Q: The target is a bacterial BFN domain-containing protein: MRILGLIFDPNLNTTVVVLLDPERERVLPIWIGPMEGNAIAIGMEKVATPRPMTHDLMKNFLEQFHVTVSKVVVTDLTDDTFYASVYLGVDGKELALDARPSDAIALAVRMEAPIYCAERVMEAAAELGLLKQRSDFSESEDMKRWLENLNPDDFGKYKM

The starting binder is a nanobody: QVQLQESGGGLVQPGGSLRLSCTASESFSNIARMGWYRQISGKERELVARINLKDGSTDYSDSVKGRFTITRDNTKNTVYLQMNSLKRGDTAVYYCNALYYYSDINFLIWGQGTQVTVSS

Predicted starting complex, target first:
Amino acid sequence: MRILGLIFDPNLNTTVVVLLDPERERVLPIWIGPMEGNAIAIGMEKVATPRPMTHDLMKNFLEQFHVTVSKVVVTDLTDDTFYASVYLGVDGKELALDARPSDAIALAVRMEAPIYCAERVMEAAAELGLLKQRSDFSESEDMKRWLENLNPDDFGKYKM
Amino acid sequence: QVQLQESGGGLVQPGGSLRLSCTASESFSNIARMGWYRQISGKERELVARINLKDGSTDYSDSVKGRFTITRDNTKNTVYLQMNSLKRGDTAVYYCNALYYYSDINFLIWGQGTQVTVSS
Repeated sequence: MRILGLIFDPNLNTTVVVLLDPERERVLPIWIGPMEGNAIAIGMEKVATPRPMTHDLMKNFLEQFHVTVSKVVVTDLTDDTFYASVYLGVDGKELALDARPSDAIALAVRMEAPIYCAERVMEAAAELGLLKQRSDFSESEDMKRWLENLNPDDFGKYKM
Repeated sequence: QVQLQESGGGLVQPGGSLRLSCTASESFSNIARMGWYRQISGKERELVARINLKDGSTDYSDSVKGRFTITRDNTKNTVYLQMNSLKRGDTAVYYCNALYYYSDINFLIWGQGTQVTVSS
């Protein structure tokens, strides 16, 4: 999965992180809190802050103990809630930690770790009518139009 | 990230004029497009006008062509919506948005909206 975009709507007090599966051309929106969306945006834009923010501190902590982030995975969608795991590497061994998708993604951006989504999540999202096909966007401008035309009222149906 | 500040809404009589303003917190060199949308009570948001900040091209919905004009001031990081010959059907909350990208990631930011009421 690749981050396609972020949508900030203060009227709904929400942020949408939009993920792209480039191999199957599927687009998954995940509704998150505005503060969590801002944390992702700061990491992606590489904005210098006067003091380390929470996710920067987490990165620094992992680096001090020589822990890597090998990947993050959106693992489940159950009862309108998305779940994620952060996979840590310590001395060639792997440990999975439970995390909110927003925090997992914010950390992945800072650690330059790949983002995956379990097929069961994609199947559950498809059953809920959340998935879009990239073929529904015949050109890259069609994708940008879709992002601009997302109905704010639809953003409140599936929350993290 | 970019933040948007809208202003200029209010109460106006049919046939009147109003100018909306939307100021971005960053230079227009970083912003790909800005636009105005409106939400009439009980309906979805719909496009009113948008401007490509790279080439200056504009796009209008059919319902406002010839009456509304989107313009920009690069020195103030502000776009304007000049609304002339206002009708009761133009009564809505008007939202500004901005689309920018960083490292191929799309960022879409909505403003808080400003109310325009056209009544006698």

How does it sit?

A: Mostly through CDR3 and the framework after it, with residues numbered sequentially along each chain. The backbone of binder N106, L108 and W110 hydrogen-bonds to the target strand at L4, L6 and F8. Binder I105 and F107 rest between that strand and the helix bearing target M44 and E45, while binder R33 and R50 form salt bridges to another helix. All structures and outcomes here come from computation, with no experimental measurement.

Q: What does F107→Y do in CDR3?

A: F107→Y is computed to be favorable and is carried forward. The ring stays against target L6 and A41, trades M44 for F8, and now hydrogen-bonds to E45. Binder Y100 and Y102 lose their own hydrogen bonds to E45, but the new hydroxyl appears to outweigh that.

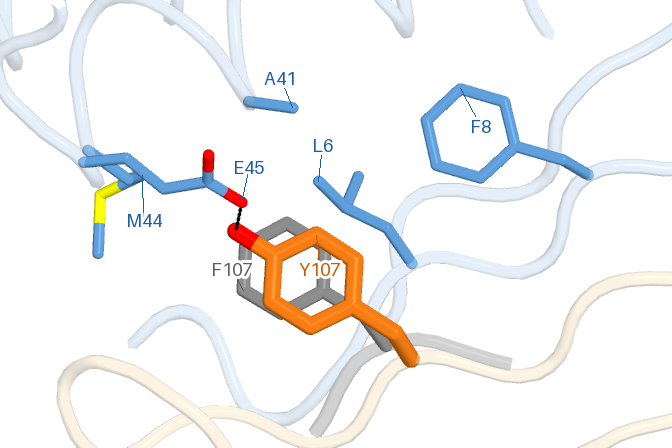
F107→Y near target L6, F8, A41, M44 and E45, with the old side chain gray, the new one orange and target residues blue. These views use one predicted model apiece and draw its polar contacts as dashes; the description keeps to bonds found in a majority of the models.

Q: What about L99→W, also in CDR3?

A: L99→W leaves predicted affinity about level and is not adopted here. Leucine touches target K144; tryptophan also reaches L147 and hydrogen-bonds to E148. Binder N106 loses its contact with L147, and R45 with P152, so gains and losses may cancel.

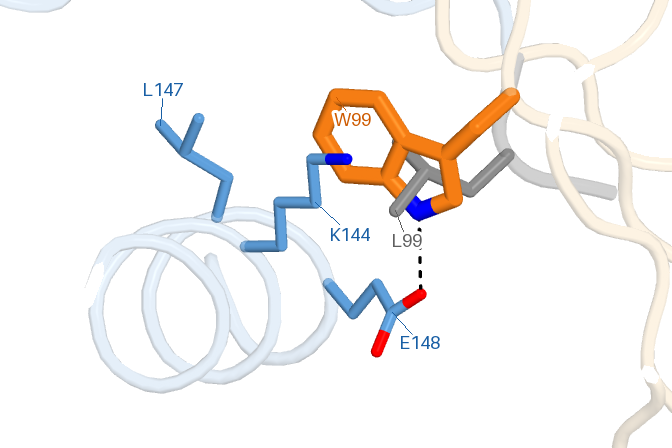
L99→W with target K144, L147 and E148.

Q: And R33→H in CDR1?

A: With R33→H the modelled interaction gets weaker. Arginine forms salt bridges with target E141 and E148, whereas the shorter, mostly neutral histidine only grazes K144. Binder Y107 also slips off target F8, so the lost bridges need not be the cause.

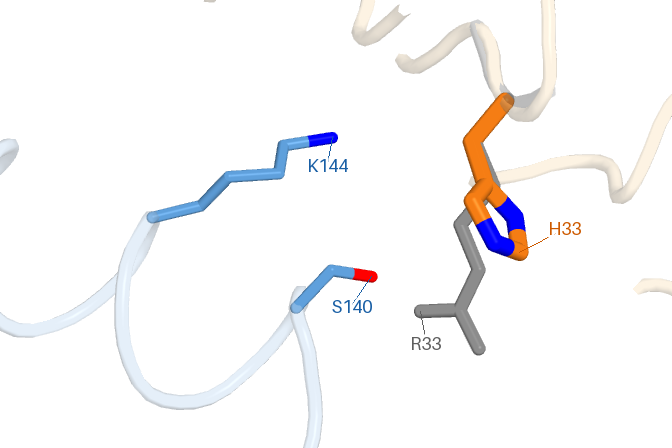
R33→H near target S140 and K144, with the old binder superimposed on the new pose.

Q: How does the neighboring A32→D fare?

A: A32→D is predicted to be helpful and joins Y107 in the best design so far. Alanine hardly reaches target K144, while aspartate forms a salt bridge with it, the likely source of the gain.

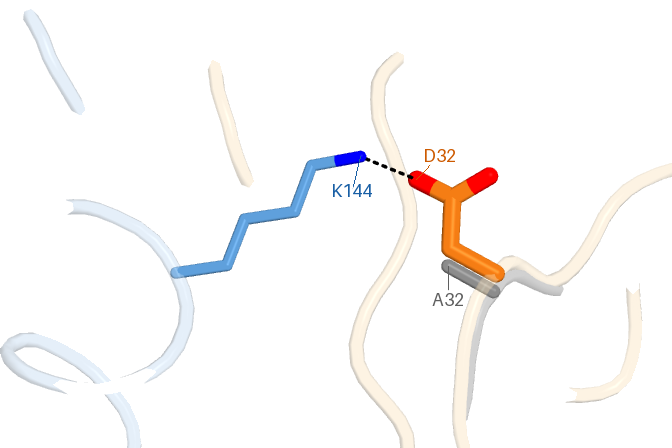
A32→D beside target K144.

Q: What happens with Y107→N?

A: Y107→N is far inferior by the score, and no reliable pose emerges. Asparagine can hydrogen-bond, but presumably cannot replace a ring spanning target L6, F8 and A41.

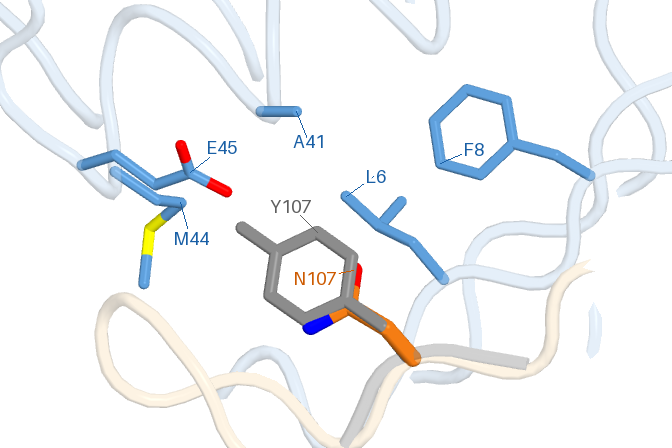
Y107→N superimposed on the earlier pose, among target L6, F8, A41, M44 and E45.

Q: And the reversal, Y107→F?

A: Predicted affinity falls with Y107→F. The ring touches the same target residues, but the hydrogen bond to E45 disappears, as does binder S103's contact there. This supports a role for the hydroxyl.

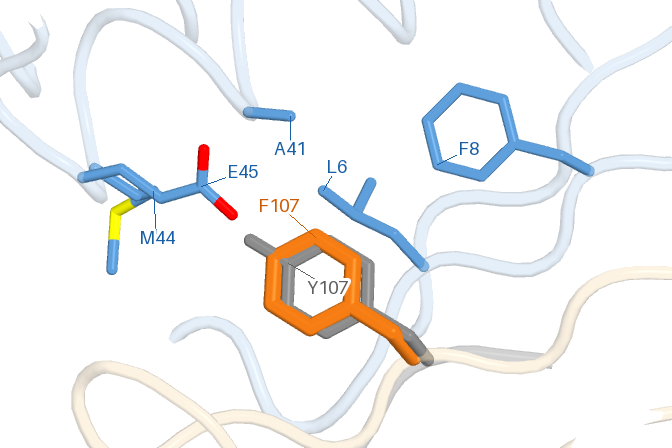
Y107→F with target L6, F8, A41, M44 and E45.

Q: What does I105→Y do in CDR3?

A: I105→Y is computed to be unfavorable. Isoleucine nestles against target I3, L4, L6 and M44; tyrosine keeps only I3 and M44, and binder Y107 shifts from F8 toward M44. A branched aliphatic side chain seems to fit this hydrophobic patch better.

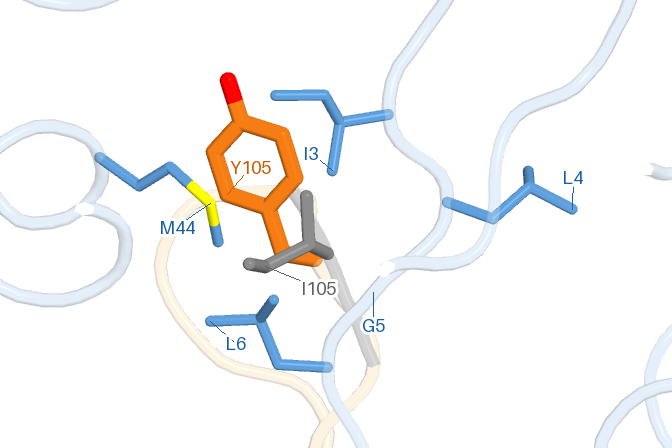
I105→Y beside target I3, L4, G5, L6 and M44.

Q: How about D32→Y?

A: D32→Y is inferior by the score. Tyrosine lies against target K144 and hydrogen-bonds to E141, which apparently does not make up for the lost salt bridge.

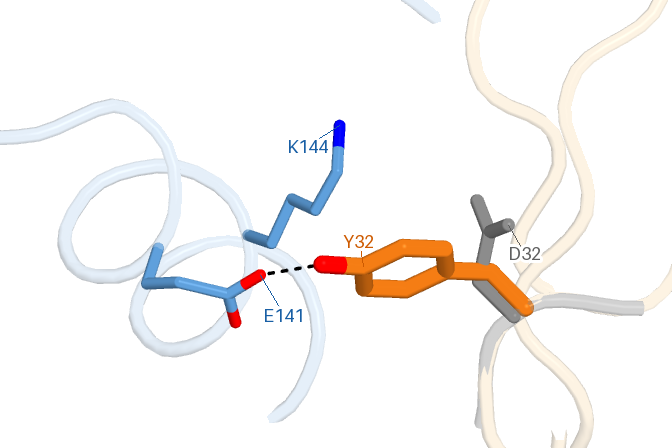
D32→Y with target E141 and K144.

Q: What follows from Y107→D?

A: Y107→D is predicted to be very harmful, leaving the binder's placement uncertain. It removes the ring and would put a negative charge on a largely nonpolar surface near target E45, probably a poor match on both grounds.

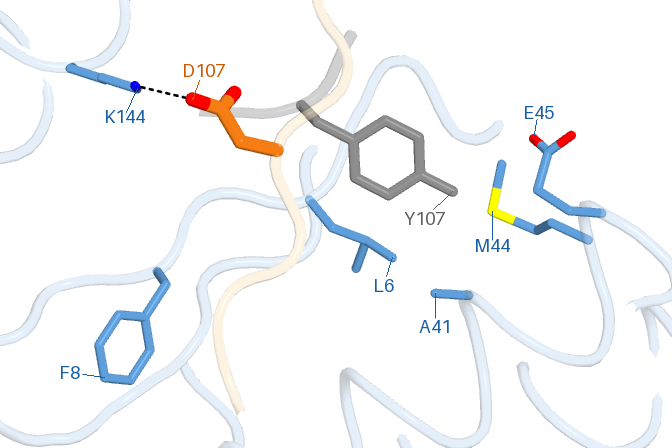
Y107→D with target L6, F8, A41, M44, E45 and K144.

Q: And L108→F, next along CDR3?

A: The modelled interaction gets weaker with L108→F. Both residues make backbone hydrogen bonds to target L6 and F8 and touch I7 and E148, so the contacts do not explain the drop.

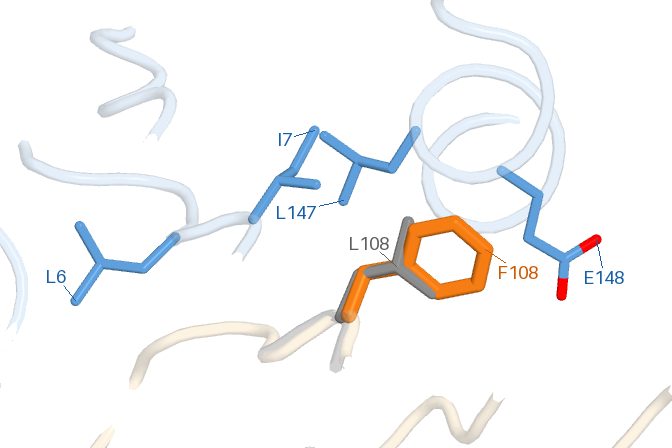
L108→F among target L6, I7, L147 and E148.

Q: What does D32→G do?

A: D32→G lowers predicted affinity. Glycine makes no lasting contact with the target, and binder Q39 loses a hydrogen bond to target D153. The missing salt bridge to K144 is again a plausible cause.

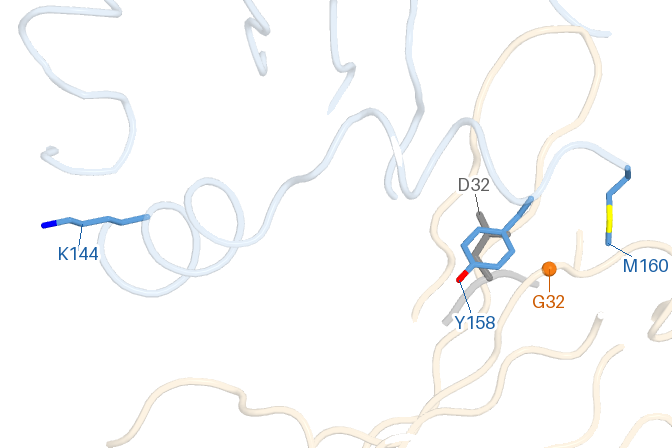
D32→G with target K144, Y158 and M160.

Q: And D32→E?

A: D32→E is predicted to be harmless but no gain, so aspartate stays. Glutamate keeps the salt bridge to target K144, though it approaches the like-charged E141 and binder Q39 again loses its bond to D153. In this design, the negative charge seems to matter more than side-chain length.

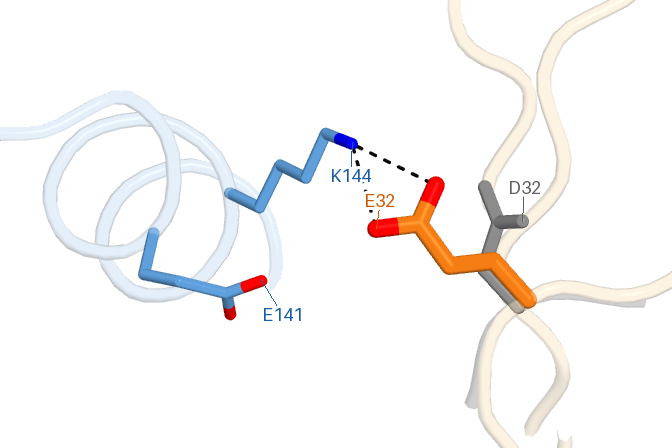
D32→E near target E141 and K144.

Q: What about L108→P?

A: L108→P is computed to be strongly unfavorable, with no dependable pose. Proline lacks a backbone NH and bends strands, so it probably disrupts the pairing with target L6 and F8.

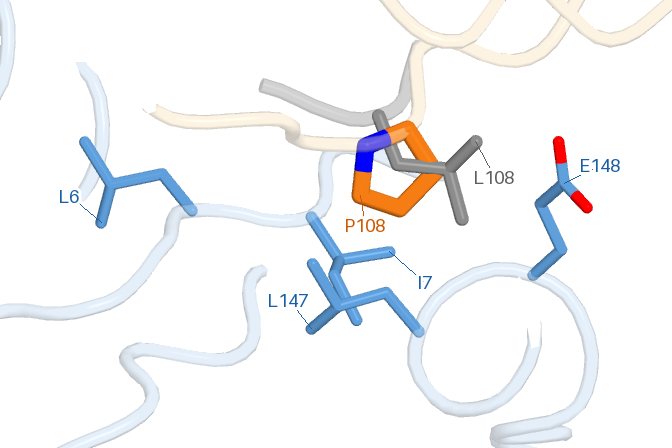
L108→P superimposed on the earlier pose, beside target L6, I7, L147 and E148.

Q: How does Y107→K fare?

A: Predicted affinity falls sharply with Y107→K, and the complex cannot be modelled with confidence. Lysine could in principle pair with target E45, but like asparagine and aspartate it lacks the ring this site appears to need.

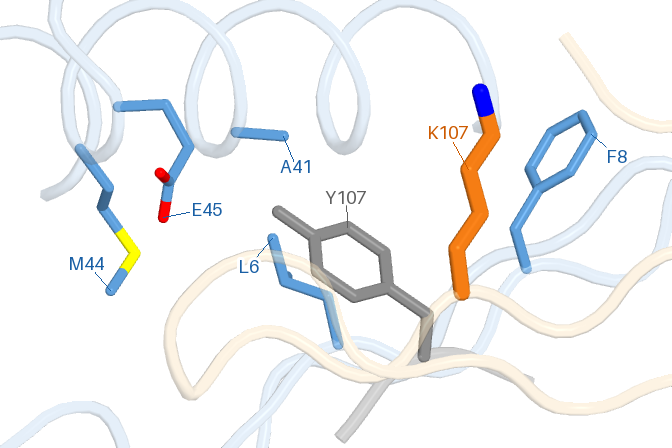
Y107→K with target L6, F8, A41, M44 and E45.

Q: What does L99→W do now that D32 is present?

A: This time L99→W is superior by the score, and the mutant becomes the best design so far. Tryptophan again adds contact with target L147 and a hydrogen bond to E148. Binder Y37 and N97 now also hydrogen-bond to E148, and W110 leans on it. The D32–K144 and R50–E148 salt bridges and the Q39–D153 hydrogen bond are lost. The network around E148 may explain the gain, though why it takes D32 to bring it out is unclear.

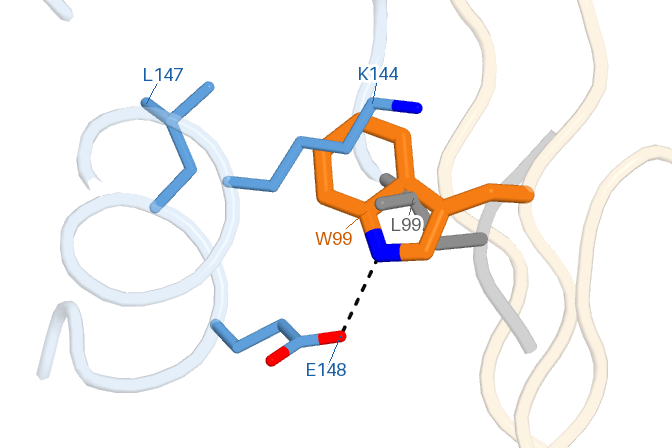
L99→W against target K144, L147 and E148.

Q: And R33→S?

A: R33→S is computed to be roughly neutral, and arginine stays. Serine gives up the salt bridges to target E141 and E148 and makes no stable contact. The bridges therefore seem dispensable here, and histidine's earlier penalty may reflect its own fit or the different background.

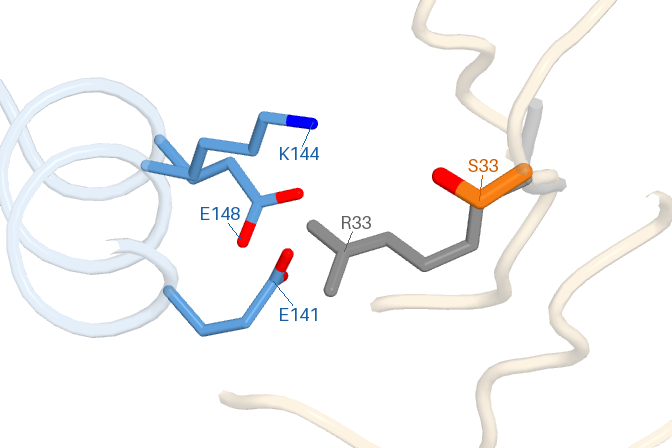
R33→S with target E141, K144 and E148.

Q: What happens with I105→E?

A: With I105→E the modelled interaction gets much weaker. Glutamate keeps target M44 but loses I3, L4 and L6, and binder N97 no longer hydrogen-bonds to E148. Like tyrosine it covers less of the patch, and placing a charge on hydrophobic surface probably adds to the cost.

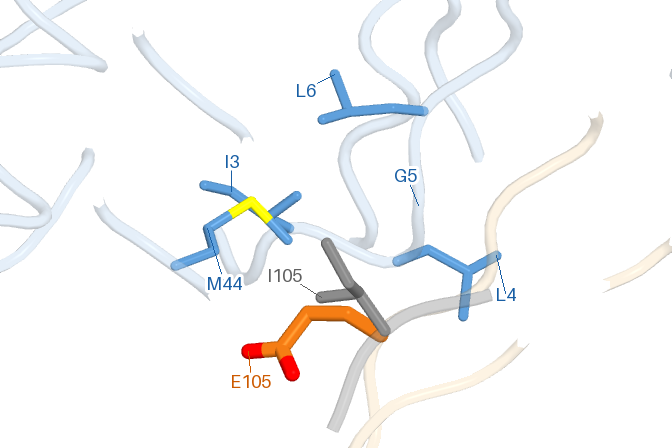
I105→E near target I3, L4, G5, L6 and M44.

Q: Which design is best overall?

A: The one combining A32→D, L99→W and F107→Y. It is far superior to the start by the score, and its interface is predicted with confidence. Its sequence is: QVQLQESGGGLVQPGGSLRLSCTASESFSNIDRMGWYRQISGKERELVARINLKDGSTDYSDSVKGRFTITRDNTKNTVYLQMNSLKRGDTAVYYCNAWYYYSDINYLIWGQGTQVTVSS

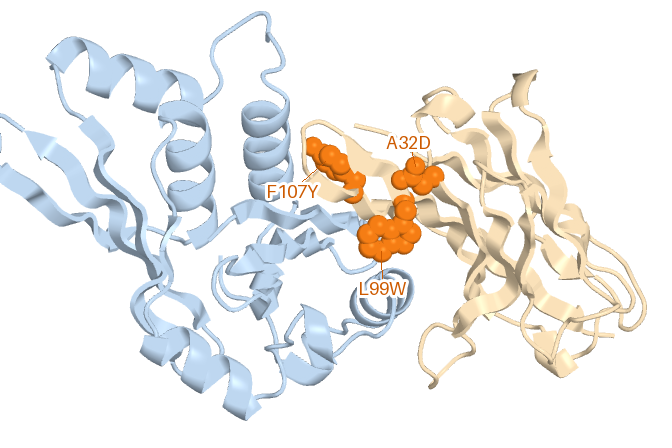
The final complex, with the target pale blue, the binder pale orange and the changed side chains as orange spheres.

Q: What does this target want from a binder?

A: The predictions favor backbone pairing between binder positions 106 to 110 and the target strand from L4 to F8, with leucine at 108 and a branched hydrophobic residue such as isoleucine at 105. Position 107 needs an aromatic ring, preferably tyrosine, whose hydroxyl reaches target E45. An acidic residue at 32 is favored, although its salt bridge to target K144 is absent from the final model. With D32 present, tryptophan at 99 helps, lying along target K144, L147 and E148. Position 33 then accepts serine as well as arginine.

The predictions most strongly disfavor small polar or charged residues at 107, glutamate at 105 and proline at 108. They also argue against aromatic replacements at 105 and 108 and, in the backgrounds tried, histidine at 33 and glycine or tyrosine at 32.